The binder covers a surface of the transcription elongation factor GreA from Neorickettsia sennetsu that has two parts: a helix rich in charged residues, and a patch of strands, loops and short helices where hydrophobic side chains mix with serines.

Target sequence: MRKLPITREGYCKLQEELEKLVKVVKPSVVAAVAQARELGDLSENAEYHEARKEQSFVEGKIRELQLCLSEAEVIDVSQFTGERVKFGASVTLENMESKSVLIYQIVGNLESDIKEGKISVSSPIGKAVMNKEVGEIVEIDLPSGKKTYKILGVEFRQS

Starting minibinder, 72 residues: SFLDTLVDLKEDLRYYNYYENGSGYFSLSELKRAIEDYMEENGYDYDENIEDLDIFMELLDPSFLYDDDDDQ

This is the structural model for those sequences.
């Protein structure tokens, strides 16, 4: 299957991000490149070269988001319930080695944000926990060796 | 934290690749090299930081990741 799952909320957020990039950010960086070009020798102009890097990044990100949104499959997770991990679940995990507890939300690849605790369904730990139930133990092969987690809880958005 | 640094290194690699290649795709080899170079330059010991490396790898999103072949 070539379509990429995403929540409705995630799809809307990415559309908003794309609109901002196209309507606000790109015009700003295009203007900055043009202004830097007029100020001096382009081959030795650090400001020009930095502006060009920003432009390349912004344009690349726009293309990336446009393609990803065109291939996205919105999954309605609002009715999901139970103790089995499904797309969109927030999963509470216990690291069996350290006994630490952590919570990750399983989201689409386009919505992942490690700093926010949103992990891709396609990541190693996302794959390992999908379709598992509370109480099950999963293993992941990592540079340090095998690491095990116990699923302590599964929650879905309440509203 | 070092995990936050690893996330930033991946995004920096994608930023560089947008500039050089017109695309934010990267290989696992490129990422590994960027991490190793950063650790060496800043004095991070591999064994002392292996736990954050494990976390980064278990959460690694394979989007925009491509496989190296032997000639790269």
């Amino acid at each position: 299957m070539r379509k990429l799952p995403i929540t409705r909320e995630g799809y809307c957020k990415l559309q908003e991000e794309l609109e901002k990039l196209v309507k606000v950010v790109k015009p700003s960086v295009v203007a900055a490149v043009a202004q830097a070009r007029e100020l001096g020798d382009l081959s030795e102009n650090a400001e020009y070269h930095e502006a060009r890097k920003e432009q390349s990044f912004v344009e690349g990100k726009i293309r990336e988001l446009q393609l990803c949104l065109s291939e996205a499959e919105v999954i309605d997770v609002s009715q999901f319930t139970g103790e089995r991990v499904k797309f969109g679940a927030s999963v509470t995990l216990e690291n069996m080695e350290s006994k630490s507890v952590l919570i990750y939300q399983i989201v689409g690849n386009l919505e992942s944000d490690i700093k926010e605790g949103k992990i891709s369904v396609s990541s190693p730990i996302g794959k390992a926990v999908m379709n598992k139930e509370v109480g099950e133990i999963v293993e992941i092969d990592l540079p340090s060796g095998k690491k095990t987690y116990k699923i302590l809880g599964v929650e879905f958005r309440q509203s | 934290s070092f995990l936050d640094t690893l996330v930033d290194l991946k995004e920096d690699l994608r930023y560089y690749n947008y500039y050089e290649n017109g695309s934010g795709y990267f290989s696992l080899s490129e990422l590994k090299r960027a991490i190793e170079d950063y650790m060496e330059e800043n004095g991070y010991d591999y064994d002392e930081n292996i736990e954050d490396l494990d976390i980064f790898m278990e959460l690694l999103d394979p989007s925009f990741l491509y496989d190296d072949d032997d000639d790269q």

Every structure here is predicted and every outcome is inferred from those predictions, with nothing measured. Each candidate adds mutations to the working design, meaning the best binder so far.

## Candidate 1

Problem: What does E58A do, trimming a glutamate in the binder's third helix?

Solution: Computed binding goes up, and the mutation is kept. Alanine gives up glutamate's hydrogen bond and packing with target Y149, but retains the backbone hydrogen bond to target I125 and still rests against I125 and L142. These hydrophobic neighbours probably suit a methyl group better than a charge.

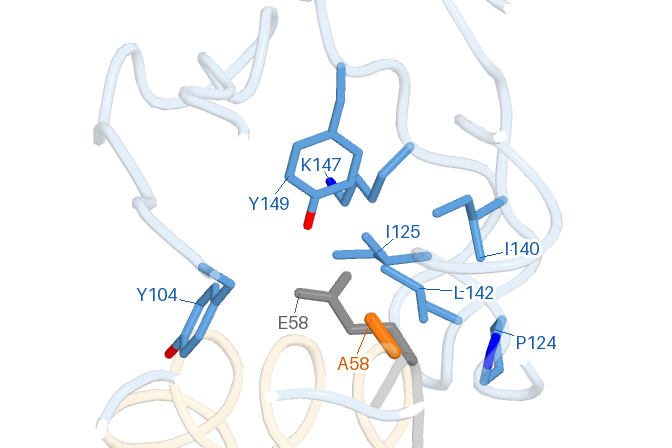
E58A near target I125, L142 and Y149, with the old side chain gray, the new one orange and target residues blue. Only one of the repeated predictions is pictured each time, with dashes for its possible hydrogen bonds; the description keeps to bonds found in a majority of the models.

## Candidate 2

Problem: How does S63A fare, removing a hydroxyl from the loop after that helix?

Solution: It lowers computed binding and is dropped. Serine hydrogen-bonds to target N109, whereas alanine only touches it. That bond may matter in the loop as it stands.

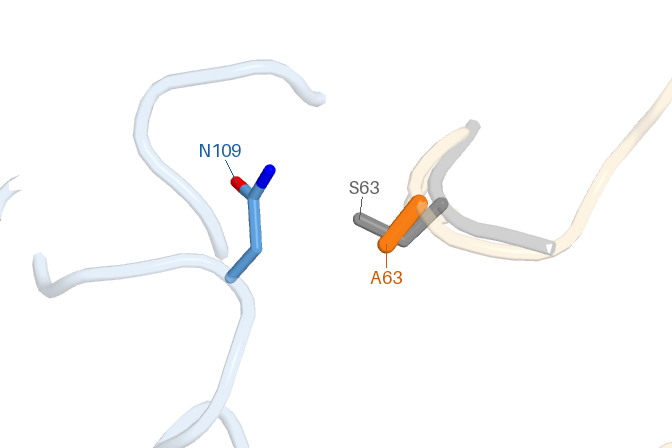
S63A beside target N109.

## Candidate 3

Problem: What follows from Y19R in the first helix, with D69S in the tail?

Solution: Computed binding edges up, and both are carried forward. Tyrosine lies against target R52, K53 and S56; arginine keeps the K53 contact and forms salt bridges with target E50 and E54. Binder E20 also pairs with target K53. Position 69 has no stable contact, so charge pairing is the likelier cause, though the mutations are not separated.

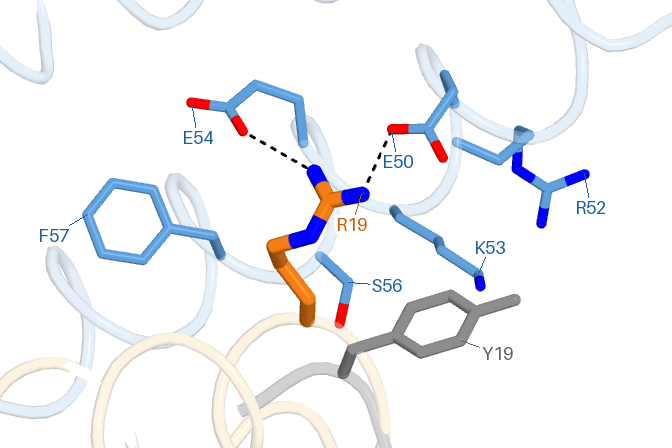
Y19R among target E50, K53 and E54.

## Candidate 4

Problem: Does P62T, replacing a rigid loop proline, make a difference?

Solution: Computed binding stays about level, so proline remains. Proline leans on target S122, while threonine hydrogen-bonds to its backbone and to target K127. Binder D61 and S63 lose their contacts with target N109, perhaps cancelling the gain.

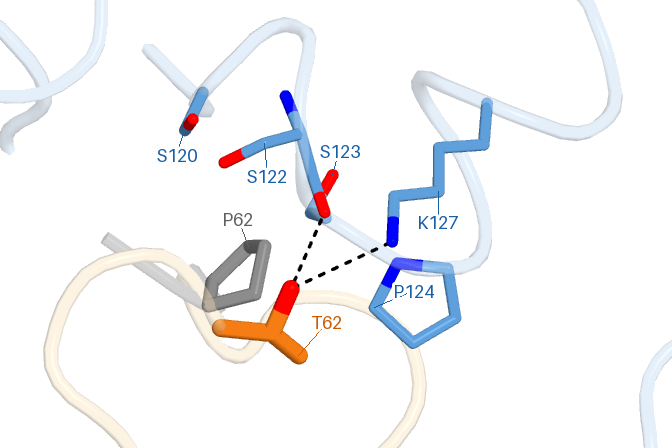
P62T near target S122 and K127.

## Candidate 5

Problem: What happens with G22E, just past the first helix, and M57F in the third?

Solution: Computed binding hardly moves, and neither is kept. Glutamate replaces glycine's backbone hydrogen bond to target R63 with a salt bridge, but sits near the negative target E59, so attraction and repulsion may balance. Phenylalanine meets target P143 as methionine does.

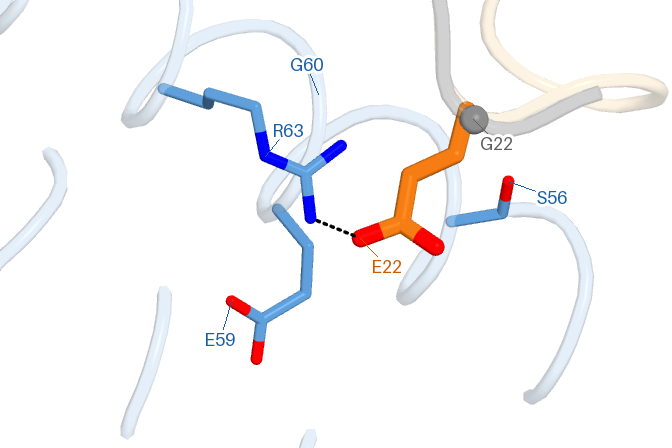
G22E near target S56, E59 and R63.

## Candidate 6

Problem: How does the first helix respond to the hydrophobic swap R19L?

Solution: Computed binding goes down sharply, and arginine stays. Leucine still touches target K53 but cannot form salt bridges with E50 and E54. Binder Y15 also loses its hydrogen bond to target E54, and binder Y18 loses some contacts. This single mutation suggests that arginine helps seat the helix against the acidic pair.

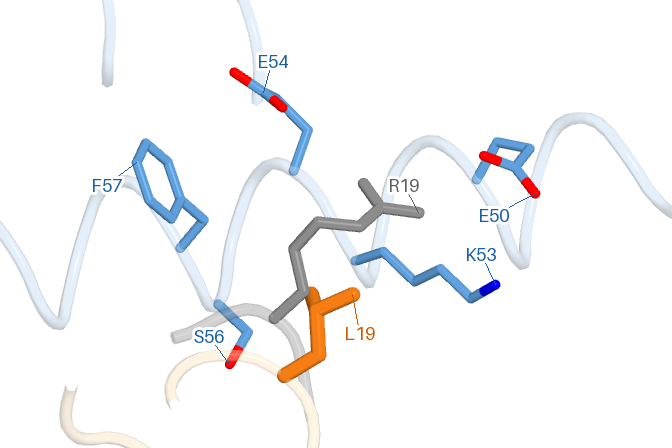
R19L opposite target E50, K53 and E54.

## Candidate 7

Problem: What comes of T5I and R19Y in the first helix, plus F64D in the tail?

Solution: The trio sends computed binding down and is discarded. Tyrosine contacts target R52 and K53 without arginine's salt bridges, and aspartate loses phenylalanine's contact with target E64. Either loss could contribute. Position 5 has no lasting contact before or after.

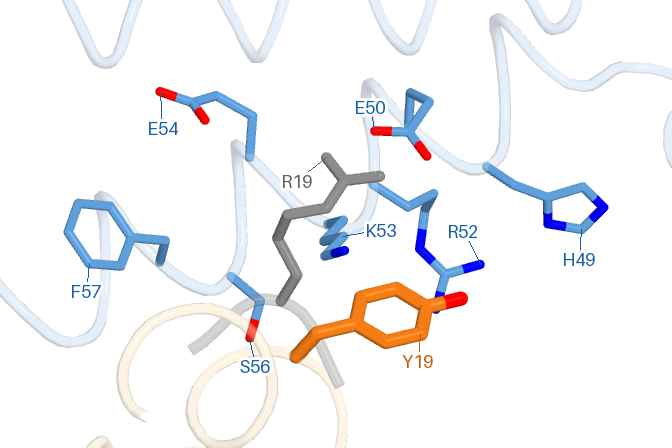
R19Y near target E50, R52, K53 and E54.

## Candidate 8

Problem: Where do D4P, early in the first helix, and I55L, in the third, take the design?

Solution: Computed binding rises, and both enter the working design. Isoleucine only grazes target L102 and Y104, whereas leucine settles against L102. Proline mostly gives up aspartate's contact with target K115. A closer hydrophobic fit is plausible, but neither mutation is tested alone.

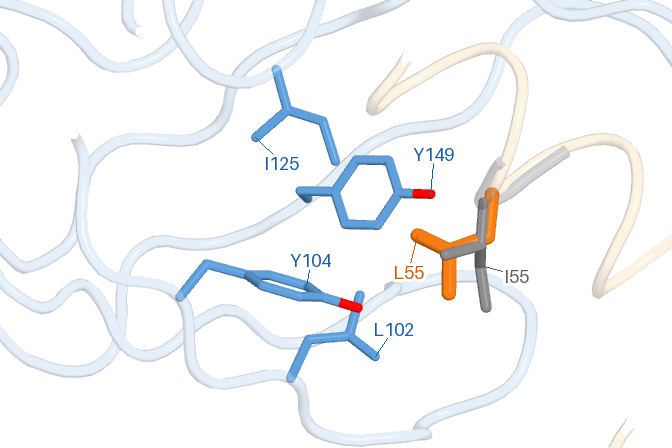
I55L beside target L102 and Y104.

## Candidate 9

Problem: What is the effect of M39L in the second helix?

Solution: There is little change in computed binding, and methionine stays. Neither side chain makes sustained contact with the target, which probably explains the indifference.

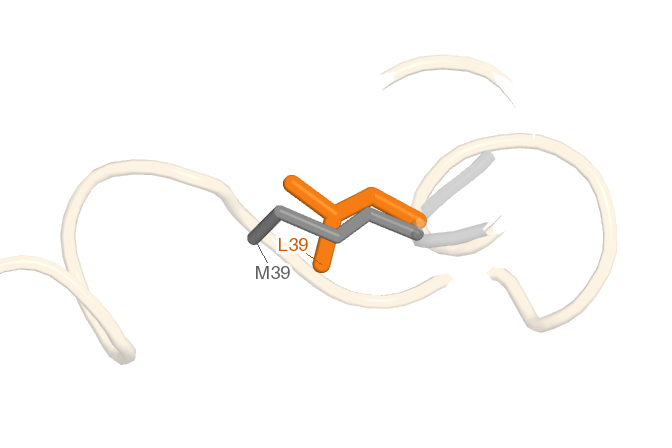
M39L, with no target residue close enough to draw.

## Candidate 10

Problem: What if D61N removes a charge just after the third helix?

Solution: Computed binding holds steady, so the mutation is left out. Both side chains lie against target N109 and S120. Aspartate's hydrogen bond to S120 gives way to bonds with target S112 and the N109 backbone, apparently an even trade.

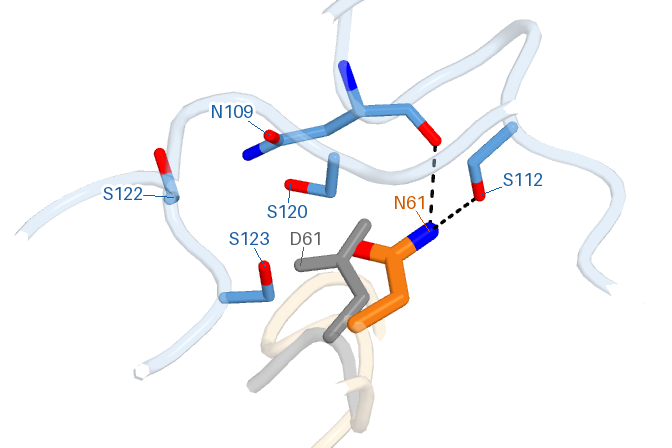
D61N among target N109, S112 and S120.

## Candidate 11

Problem: How does D61N fare alongside R19Y and the loop mutation S27T?

Solution: Computed binding falls, and none is adopted. Asparagine makes the same trade as before, and position 27 has no stable contact. Suspicion rests on tyrosine, which forfeits the salt bridges to target E50 and E54; binder E20 also parts from target K53.

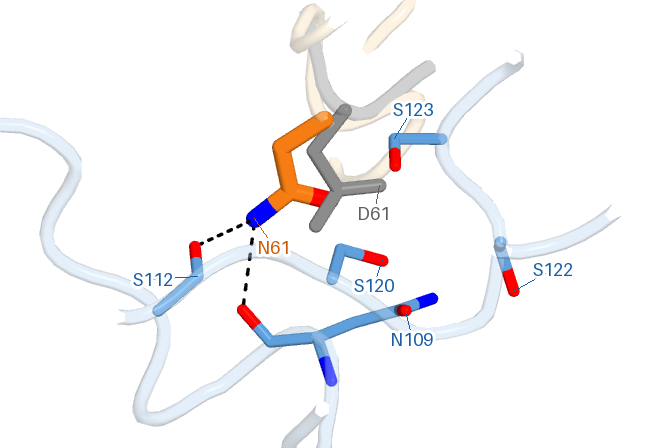
D61N near target N109, S112 and S120.

## Candidate 12

Problem: What do the loop mutations S23N, D61N and S63A do together?

Solution: Computed binding goes up slightly, and all three are kept. Binder N61 bonds to target S112 and the N109 backbone, while binder A63 loses serine's hydrogen bond and only brushes target N109 and L110. Position 23 has no regular partner. Since S63A hurt in an earlier background, asparagine may make serine dispensable, but the contacts do not clearly explain the gain.

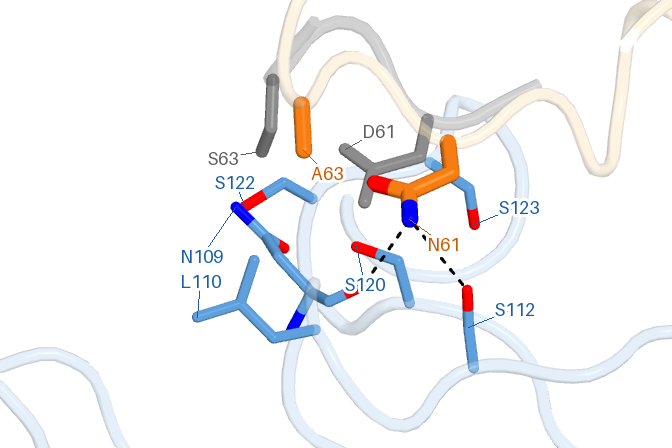
D61N and S63A near target N109, L110, S112 and S120.

## Candidate 13

Problem: What results when R19Y comes with M57V in the third helix?

Solution: Computed binding is about the same, and the working design stands. Tyrosine again lacks the salt bridges, touching target K53 and S56. Valine reaches target L142 as well as P143, which might offset that loss, although M57V is not tested alone.

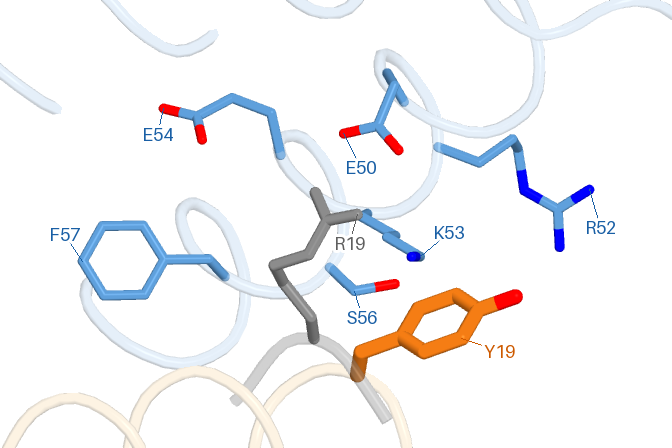
R19Y near target E50, K53, E54 and S56.

## Candidate 14

Problem: How do D54Y and M57L, a turn apart in the third helix, affect the design?

Solution: They leave computed binding roughly unchanged and are set aside. Tyrosine keeps a hydrogen bond to target S144 and adds contact with target K147, but loses aspartate's bond to the S144 backbone. Leucine takes methionine's place against target P143. Gains and losses seem to balance.

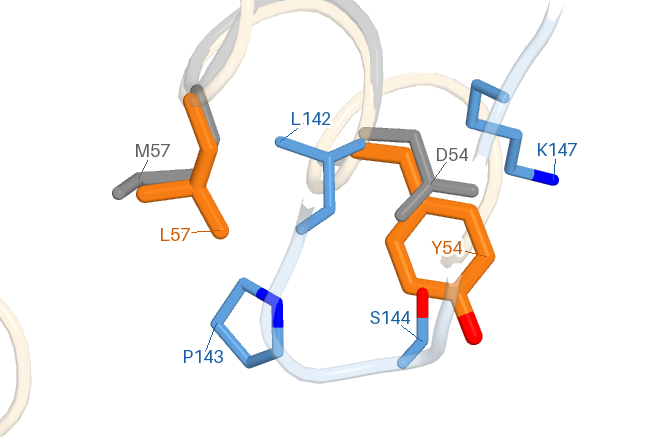
D54Y and M57L near target L142, P143, S144 and K147.

## Candidate 15

Problem: What about the bulky M57W in the third helix, with the polar F64Q in the tail?

Solution: No clear shift in computed binding appears, and neither is retained. Despite its size, tryptophan contacts only target P143, as methionine does. Glutamine loses phenylalanine's contacts with target E64 and L110, suggesting these are minor or compensated elsewhere.

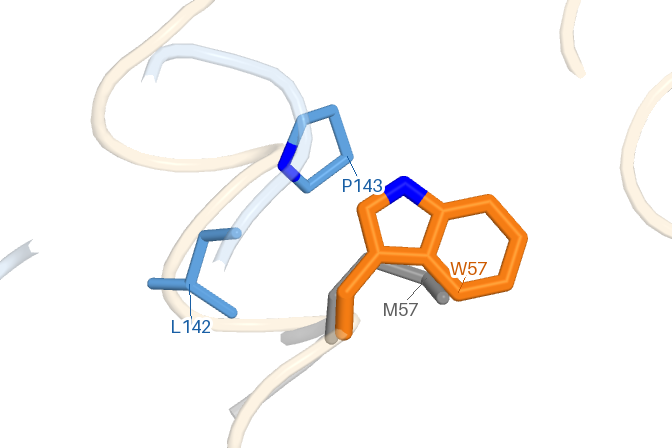
M57W beside target L142 and P143.

## Candidate 16

Problem: What happens when R19Y and N61D restore two starting residues?

Solution: Computed binding goes down, so both are rejected. Tyrosine lies against target K53 and S56 without bridging to E50 and E54. Aspartate bonds to target S120 instead of S112 and the N109 backbone. The missing salt bridges probably contribute, and the loop change may too.

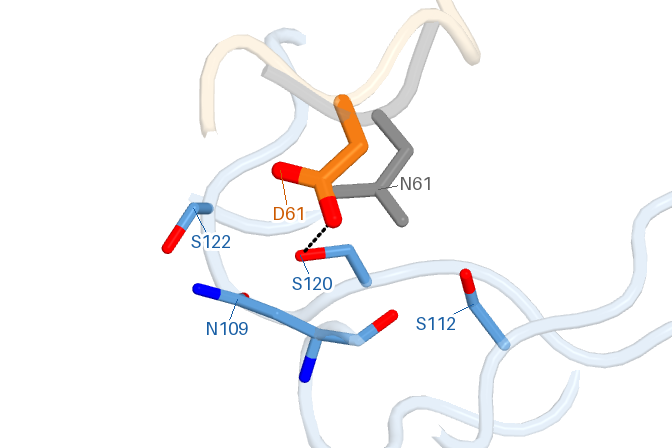
N61D among target N109, S112 and S120.

## What this target wants

The best design overall is candidate 12, carrying D4P, Y19R, S23N, I55L, E58A, D61N, S63A and D69S. Its computed binding is far above that of the start, and its interface is predicted with confidence.

Final sequence: SFLPTLVDLKEDLRYYNYRENGNGYFSLSELKRAIEDYMEENGYDYDENIEDLDLFMALLNPAFLYDDSDDQ

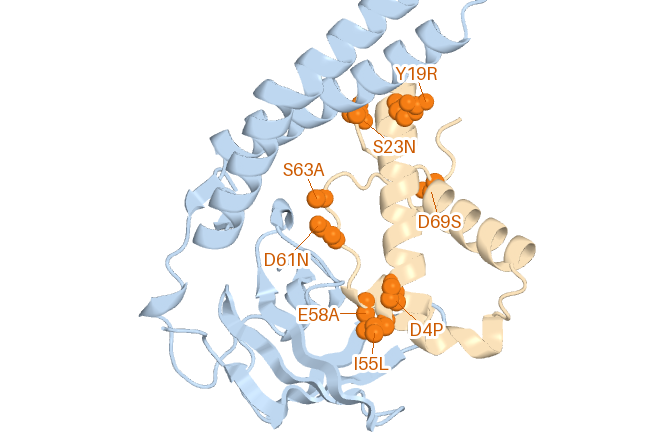
The final complex, with the target pale blue, the binder pale orange and side chains that differ from the start as orange spheres.

Along the charged helix, the predictions favor arginine at binder position 19, facing target E50 and E54. Binder R14, Y15, Y18 and E20 also make contacts here, though none is varied.

On the hydrophobic patch, they favor small, uncharged alanine at binder 58, against target I125 and L142. Leucine at 55, favored together with proline at 4, joins the unchanged binder L59 on this patch. In the following loop, asparagine at 61 and alanine at 63 are slightly preferred as a set with asparagine at 23. Position 57 appears to accept varied hydrophobic side chains.

The predictions argue against glutamate at binder 58, against removing the hydroxyl at 63 while 61 is aspartate, and most strongly against leucine at 19. Tyrosine there is also best avoided, since computed binding falls in every combination that restores it except the one with M57V.